An arginine juts from a helix of our target, a restriction endonuclease from Paenibacillaceae, offering a positive charge, hydrogen-bond donors and a long flank to lean on. Around it lie asparagine-rich loops and an exposed isoleucine.

Target sequence: MSGKLTDTQLITADLHSLSGTDFERLMESYYKDQGYSVERIGGSGDSEVDLILRGKEGYKIAVQCKRWKQNVRNDTVLRLKAGKQVHGCYDAWIVTTSNFTNFARRDAERLNIKLINGIALENKLNAWKKKKRV

The starting minibinder, 71 residues long: QLSKSGKKSERQKRKEIKQAIKYLIQDTKFAIYLIKKAIKNGNYSKETLQDIKDAIADVIEDIKELISLLA

Predicted starting complex, target first:
């Protein structure tokens, strides 16, 4: 085995035990297996965009990954909108292990930013984990 | 000319009510998710209980908002 964590090791880890960087790596692996080309942008979690996804039609998606206990607030949504423009992305998504404030939801709807909370994320990862076992 | 703002206001209010119901449902599901996770993991630390309390507070605020919109 190489020195790199396997998808199984990342998937089986407790999400709360992962560093923000490891969470970004987990999401990179997940989206690669979903068929996206993935580029990591942020290393320490202090940038507006953590991942750039490219689908089969070439559309770029700016993704911000938040491994947080606290609800994601609307300032995060506004910052991702700016990062989306800087990186020339068509879409933007926020993925969190927690939830969103109502202001974040309202701003995201207005700005066409997709929000994925901890429930939706866990469901996606569980389905992925099931497929990896097969 | 300005009679149109009355219809915009009514349409906007219905949109706000639908959105408030959506947020209430989402936050209720999230509070239940945290409670189920705590029970499954056997984790009743002060930090975990505070996270649950905060999630329930969000539900209460959503209920208050919905009631205000219906009044």

The binder's first helix runs past that arginine, Arg105, to the target's Ile119, while its second meets the target's Lys69, Asn71 and Asn102. All structures and binding outcomes here are computed, not measured. Each round tries one or more swaps on the incumbent, the best design so far.

Tyr23→Phe makes predicted binding no different. On the binder's first helix, Tyr23 rests against the target's Asn102, Arg105 and Arg106 and hydrogen-bonds to the Arg106 backbone. Phenylalanine loses that bond but keeps the packing, suggesting that the hydroxyl adds little. The starting design stays.

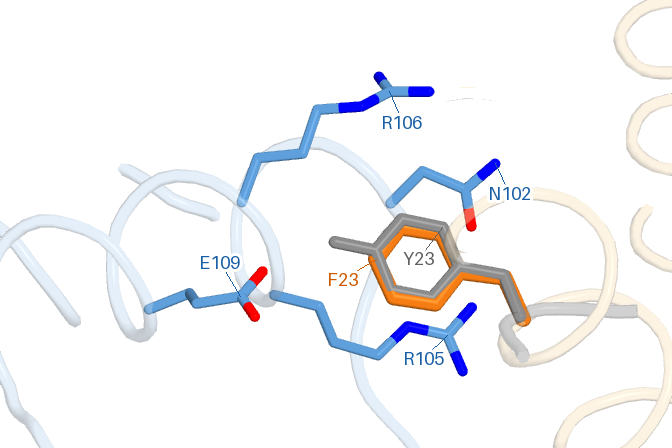
Tyr23→Phe beside target Asn102, Arg105 and Arg106, with the old side chain gray, the new one orange and target residues blue. These views use one predicted model apiece and draw its polar contacts as dashes; the text counts only contacts that most of the models share.

For Lys37→Ile/Glu65→Gln, the prediction is reduced affinity. Binder position 37 only grazes the target's His16 either way. Position 65 loses its faint contact with target Arg106, and the binder's Tyr23 also slips off that arginine. Either swap could be responsible, and neither is kept.

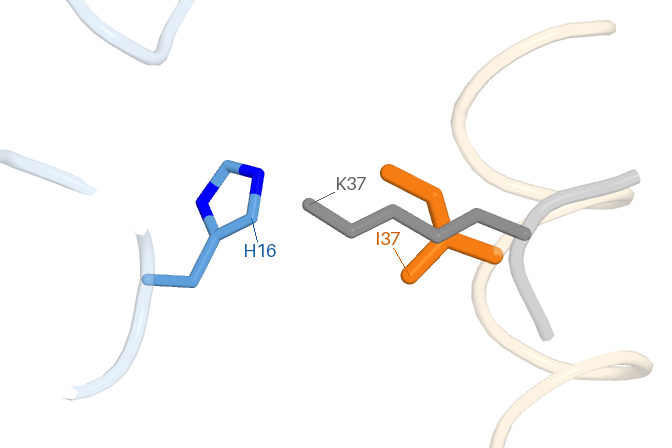
Lys37→Ile beside target His16.

With Asp27→Tyr/Asp58→Asn, the binder is expected to grip far worse. Its Asp27 normally hydrogen-bonds to target Asn99 and forms a salt bridge with Arg105, while its Asp58 bonds to target Asn71. The variant has no reliable docking position. A bulky ring may crowd this polar patch, though the pair obscures the cause.

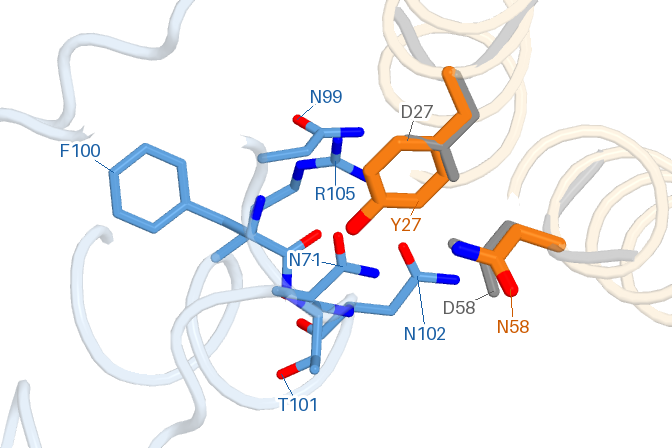
Asp27→Tyr/Asp58→Asn laid onto the incumbent's pose, near target Asn71, Asn99 and Arg105.

If Asp27→Asn is made, the binder is predicted to bind better. The salt bridge gives way to hydrogen bonds with the target's Asn102 and Arg105, and the bond to Asn99 survives. An amide both donates and accepts hydrogen bonds, which probably suits these neighbors better than a carboxylate. Although binder Tyr23 and Glu47 lose their packing against target Arg106 and Lys69, respectively, this becomes the incumbent.

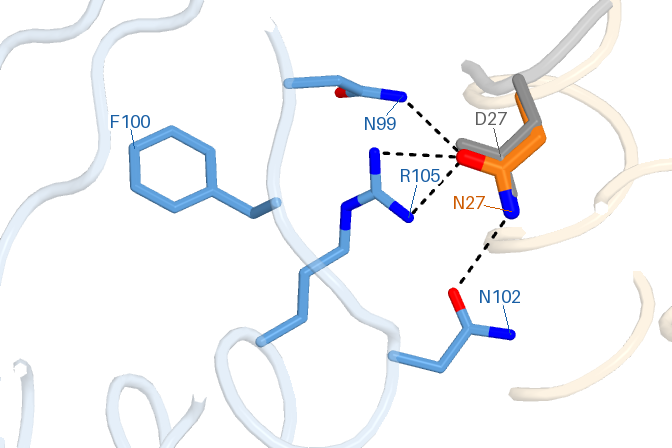
Asp27→Asn among target Asn99, Phe100, Asn102 and Arg105.

Our model estimates that Phe30→Ala sharply diminishes binding. The binder's Phe30, on the first helix, lies across the target's Ser98, Asn99 and Ile119. With alanine, no convincing complex emerges, plausibly because a methyl group cannot cover that surface.

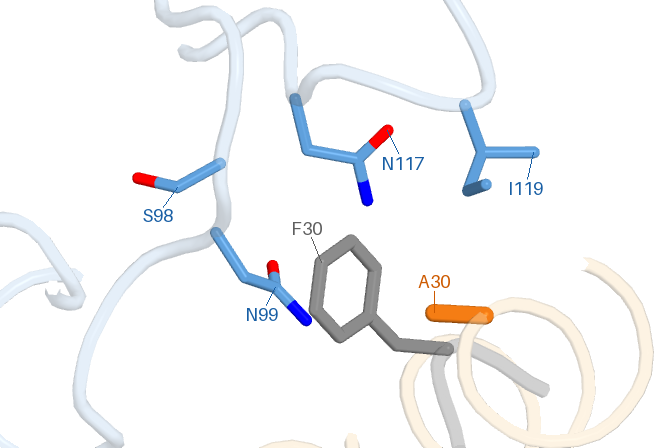
Phe30→Ala facing target Ser98, Asn99 and Ile119.

Looking at Phe30→Trp, the computed verdict is neutral. Tryptophan keeps the same target partners and also reaches Gly118. There seems to be room for a larger aromatic ring but no reward for it, so phenylalanine stays.

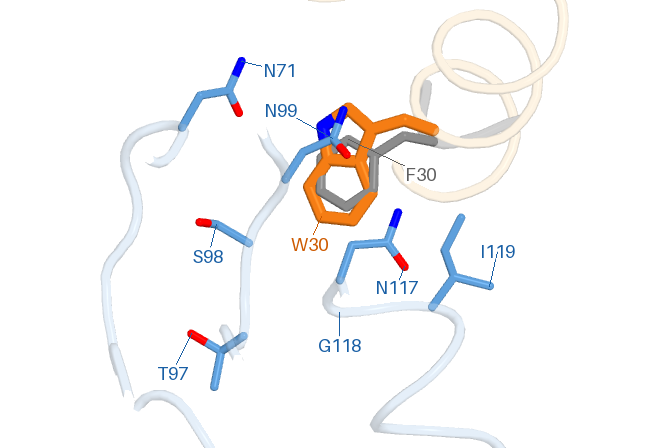
Phe30→Trp facing target Ser98, Asn99, Gly118 and Ile119.

Phe30→Leu/Glu47→Asp makes predicted binding much weaker, and the binder cannot be placed with confidence. Its Glu47, on the second helix, only brushes target Lys69 in the incumbent, so suspicion falls on the lost ring. Hydrophobicity alone may not suffice at position 30, though leucine is not tested by itself.

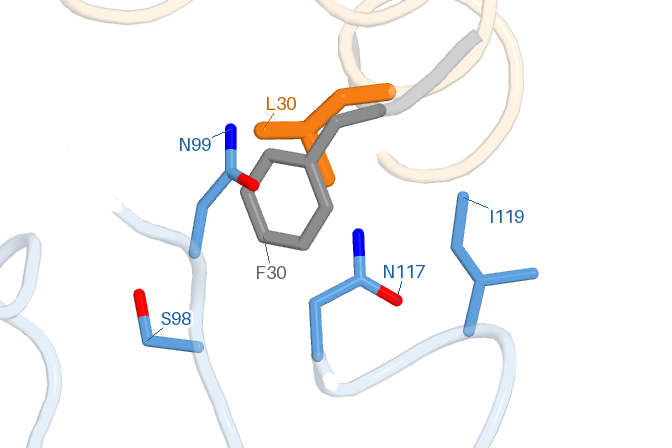
Phe30→Leu laid onto the incumbent's pose, near target Ser98, Asn99 and Ile119.

Tyr23→Phe/Asn27→Phe is modelled as strongly affinity-reducing, leaving no dependable bound arrangement. Since Phe23 alone is harmless in the starting design, Phe27 is the likelier cause: it adds bulk and cannot reproduce the amide's bonds to target Asn99, Asn102 and Arg105.

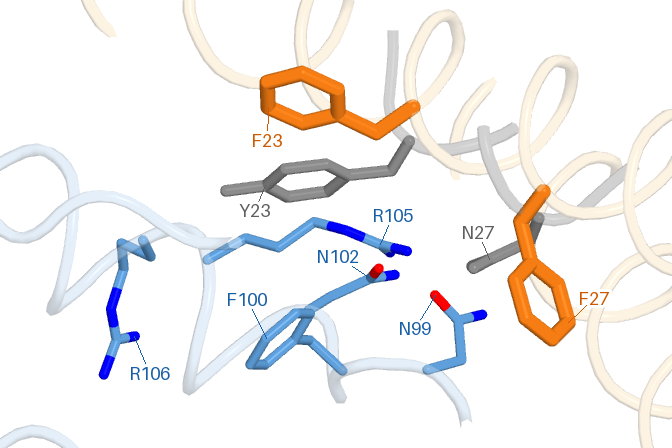
Tyr23→Phe/Asn27→Phe laid onto the incumbent's pose, near target Asn99, Asn102, Arg105 and Arg106.

With Lys29→Phe, the predicted grip is about the same. Either side chain at this first-helix position merely skims target Ile119, so the ring apparently finds little to bury. Binder Glu47 settles back against target Lys69, but the incumbent stands.

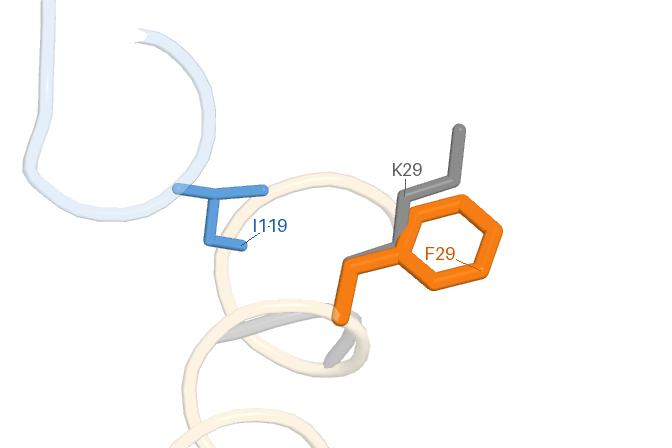
Lys29→Phe beside target Ile119.

If Gln19→Tyr is made, the binder is expected to bind equally well. On the first helix, the glutamine hardly reaches target Glu109, whereas tyrosine leans on it and forms a hydrogen bond. The contacts don't explain why this brings no gain, and the swap is dropped.

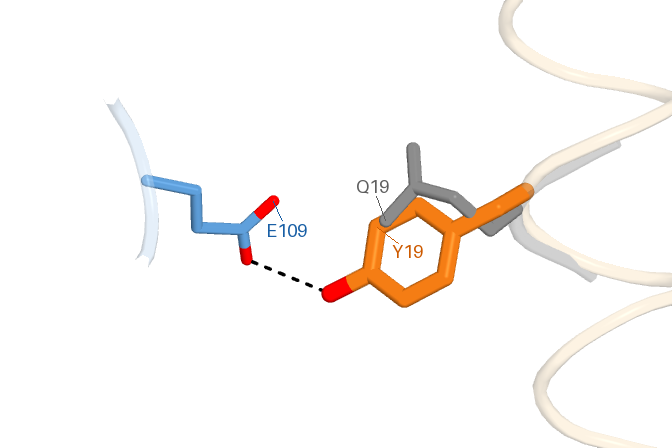
Gln19→Tyr beside target Glu109.

The model estimates that Asp62→Asn diminishes binding. This second-helix position hydrogen-bonds to target Asn102 either way, and binder Glu47 even regains its packing against target Lys69. The negative charge may matter, but the contacts alone don't account for the loss.

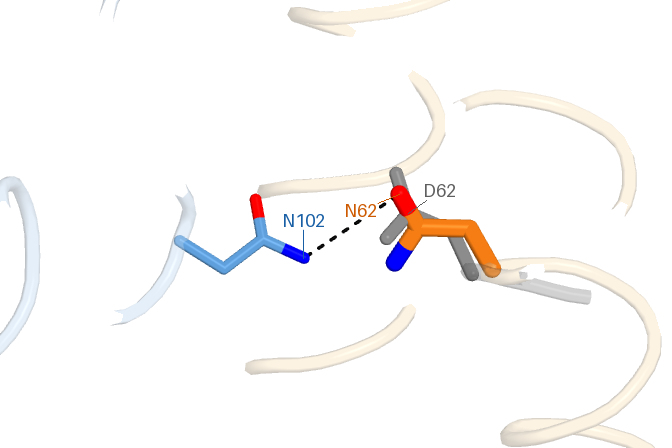
Asp62→Asn beside target Asn102.

For Gln26→Asp/Phe30→Asn, the computed verdict is strongly unfavorable. The incumbent's Gln26 lies along target Arg105 and hydrogen-bonds to it, a helical turn from Phe30. The variant shortens one side chain and replaces the other's ring with an amide, and it finds no clear fit. Both changes may contribute.

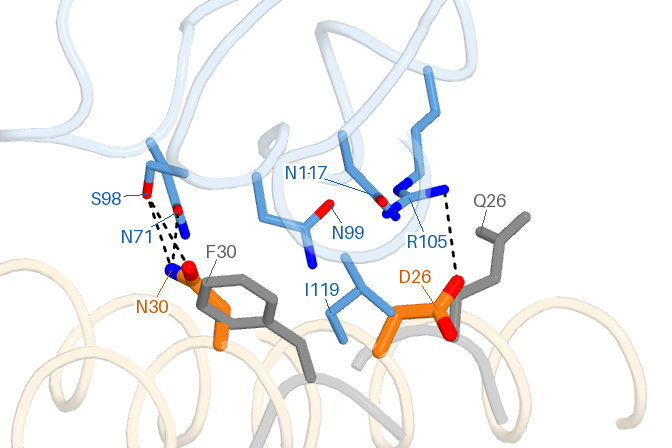
Gln26→Asp/Phe30→Asn near target Ser98, Asn99, Arg105 and Ile119.

Phe30→Ser makes modelled binding far weaker. With a small polar group replacing the ring over target Ser98, Asn99 and Ile119, the binder's placement becomes uncertain. As with alanine, this points to a need for broad coverage here.

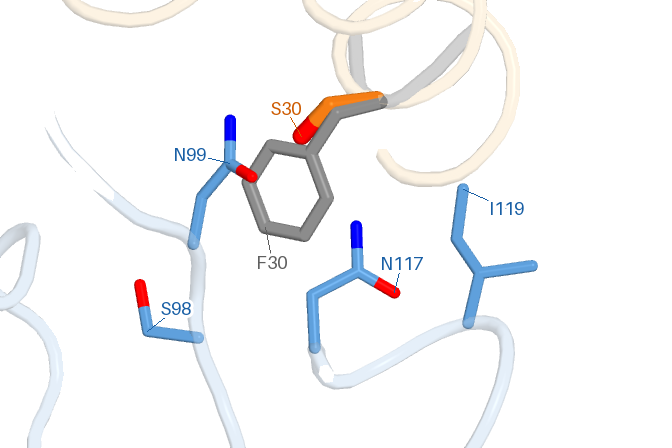
Phe30→Ser laid onto the incumbent's pose, near target Ser98, Asn99 and Ile119.

For Tyr23→Ile/Phe30→Gln, the prediction is greatly reduced affinity. The binder gives up both the ring against target Asn102 and Arg105 and the ring against Ile119, and no trustworthy complex results. Losing Phe30 could be enough, so this round says little about isoleucine.

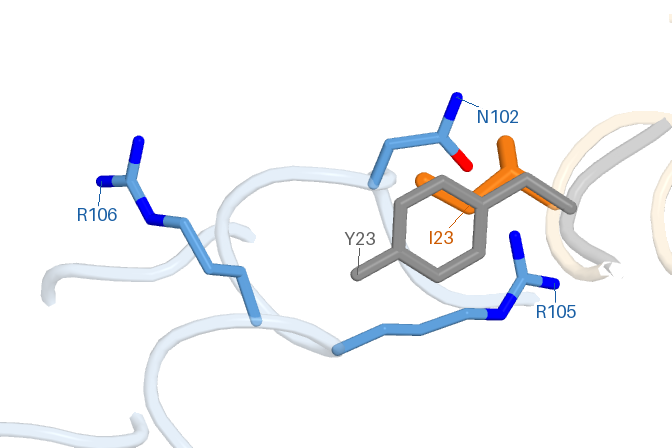
Tyr23→Ile laid onto the incumbent's pose, near target Asn102, Arg105 and Arg106.

With Glu47→Arg, the binder is predicted to hold on about as well as before. Glutamate makes only glancing contact with target Lys69, and arginine does likewise with Lys69 and Gln70. Such a loose association may be why reversing the charge matters so little. Glu47 stays.

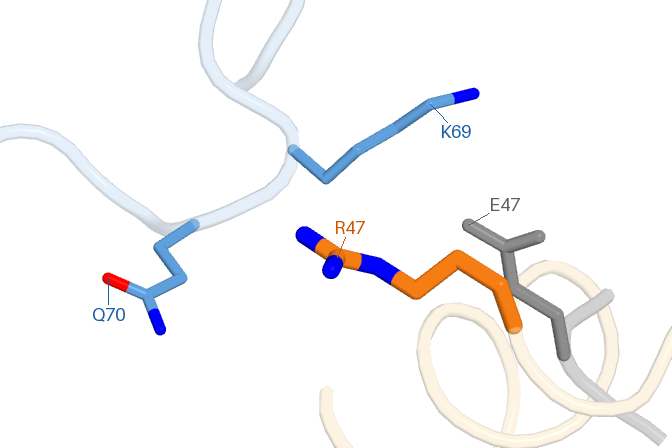
Glu47→Arg beside target Lys69 and Gln70.

If Lys29→Leu is made, expected binding is unchanged, and so is the incumbent. Leucine, like lysine and phenylalanine, stays at the fringe of target Ile119, apparently too distant for its hydrophobicity to help.

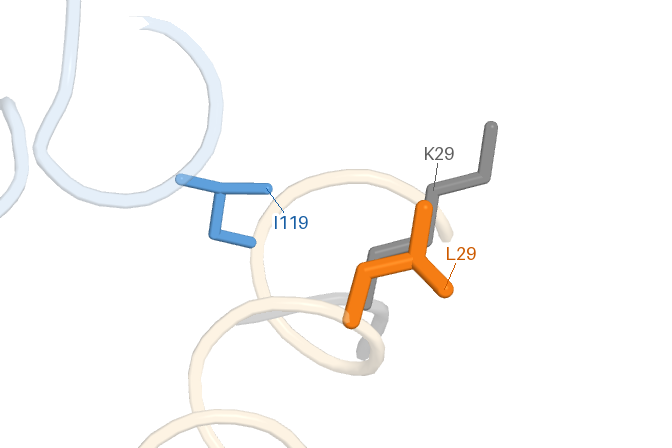
Lys29→Leu beside target Ile119.

Our model estimates that Gln19→Arg/Asp51→Trp boosts binding. On the binder's second helix, Asp51 scarcely meets target Lys69, but tryptophan nestles against His16, Lys69 and Ser98 and hydrogen-bonds to the Lys69 backbone. Elsewhere, binder Lys37 gains a salt bridge to target Glu122, and binder Glu47 packs against Lys69 again. Binder position 19 just trades a faint contact with target Glu109 for one with Arg106. The indole, with its broad face and NH donor, looks the likelier contributor, but neither swap is tested alone. Both enter the incumbent.

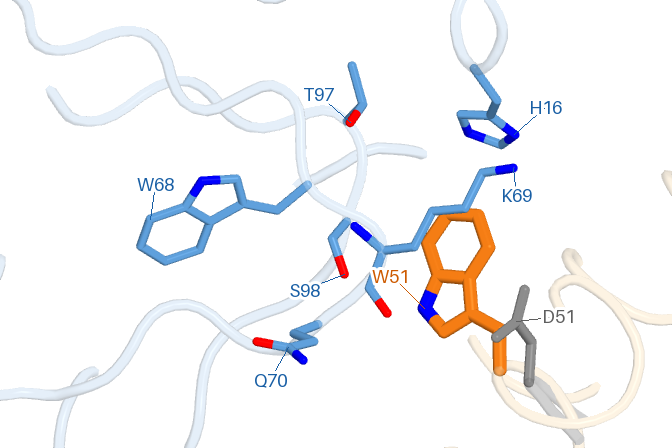
Asp51→Trp among target His16, Trp68, Lys69 and Ser98.

Looking at Tyr23→Ile/Glu47→Asn, the predicted verdict is strongly unfavorable. Isoleucine still touches target Asn102 but loses the packing against Arg105 and the bond to the Arg106 backbone. Asparagine gives up the packing and salt bridge that Glu47 now has with target Lys69. A new salt bridge from binder Arg19 to target Glu109 does not compensate, and the two losses cannot be separated.

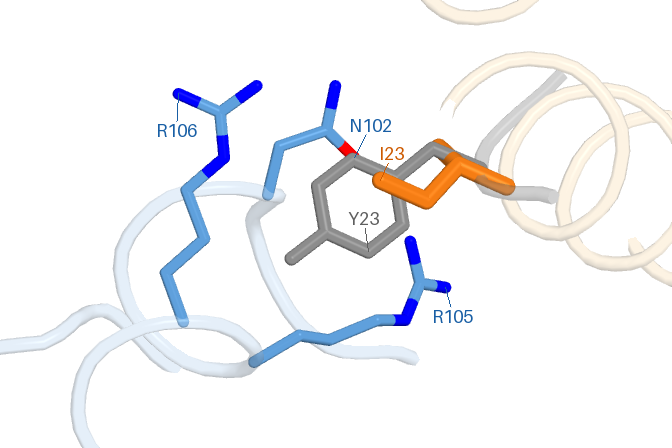
Tyr23→Ile beside target Asn102, Arg105 and Arg106.

Tyr23→Phe, tried on this newer incumbent, makes predicted binding no different. The bond to the target's Arg106 backbone disappears, while the ring lies against Asn102, Arg105 and Arg106, and binder Arg19 also settles onto Arg106. Again the hydroxyl seems dispensable, but tyrosine stays.

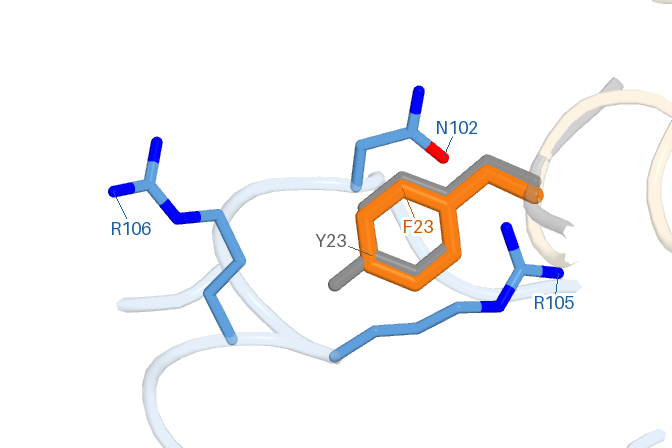
Tyr23→Phe beside target Asn102, Arg105 and Arg106.

The best design overall carries Gln19→Arg/Asp27→Asn/Asp51→Trp. It is predicted to bind better than the start, with a confidently modelled interface.

Its sequence: QLSKSGKKSERQKRKEIKRAIKYLIQNTKFAIYLIKKAIKNGNYSKETLQWIKDAIADVIEDIKELISLLA

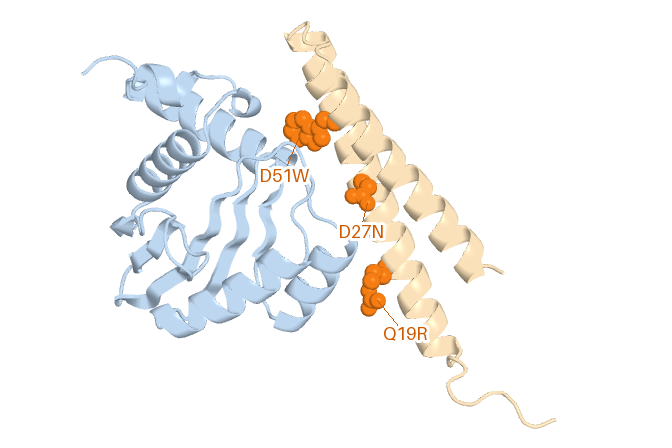
The whole final complex, with the target pale blue, the binder pale orange and the side chains changed from the start as orange spheres.

What does this target want? The predictions favor a first helix with aromatic rings flanking a polar center. Binder position 30 does well with phenylalanine or tryptophan over target Ser98, Asn99 and Ile119, and position 23 with tyrosine or phenylalanine against target Asn102 and Arg105. Between them, asparagine is the best residue tried at 27, with Gln26 also bonding to the target's arginine. Farther along, binder Tyr33 and Lys37 engage target His16 and Glu122.

On the second helix, the predictions favor keeping Asp62 opposite target Asn102 and placing tryptophan at 51, a gain seen only alongside Arg19. The binder's Glu47 and Asp58 add polar links to target Lys69 and Asn71. Above all, the predictions argue against small side chains at binder position 30. Paired swaps also caution against other nonaromatic residues there, bulky rings at 27 and isoleucine at 23, while extra hydrophobic bulk at peripheral position 29 brings no predicted benefit.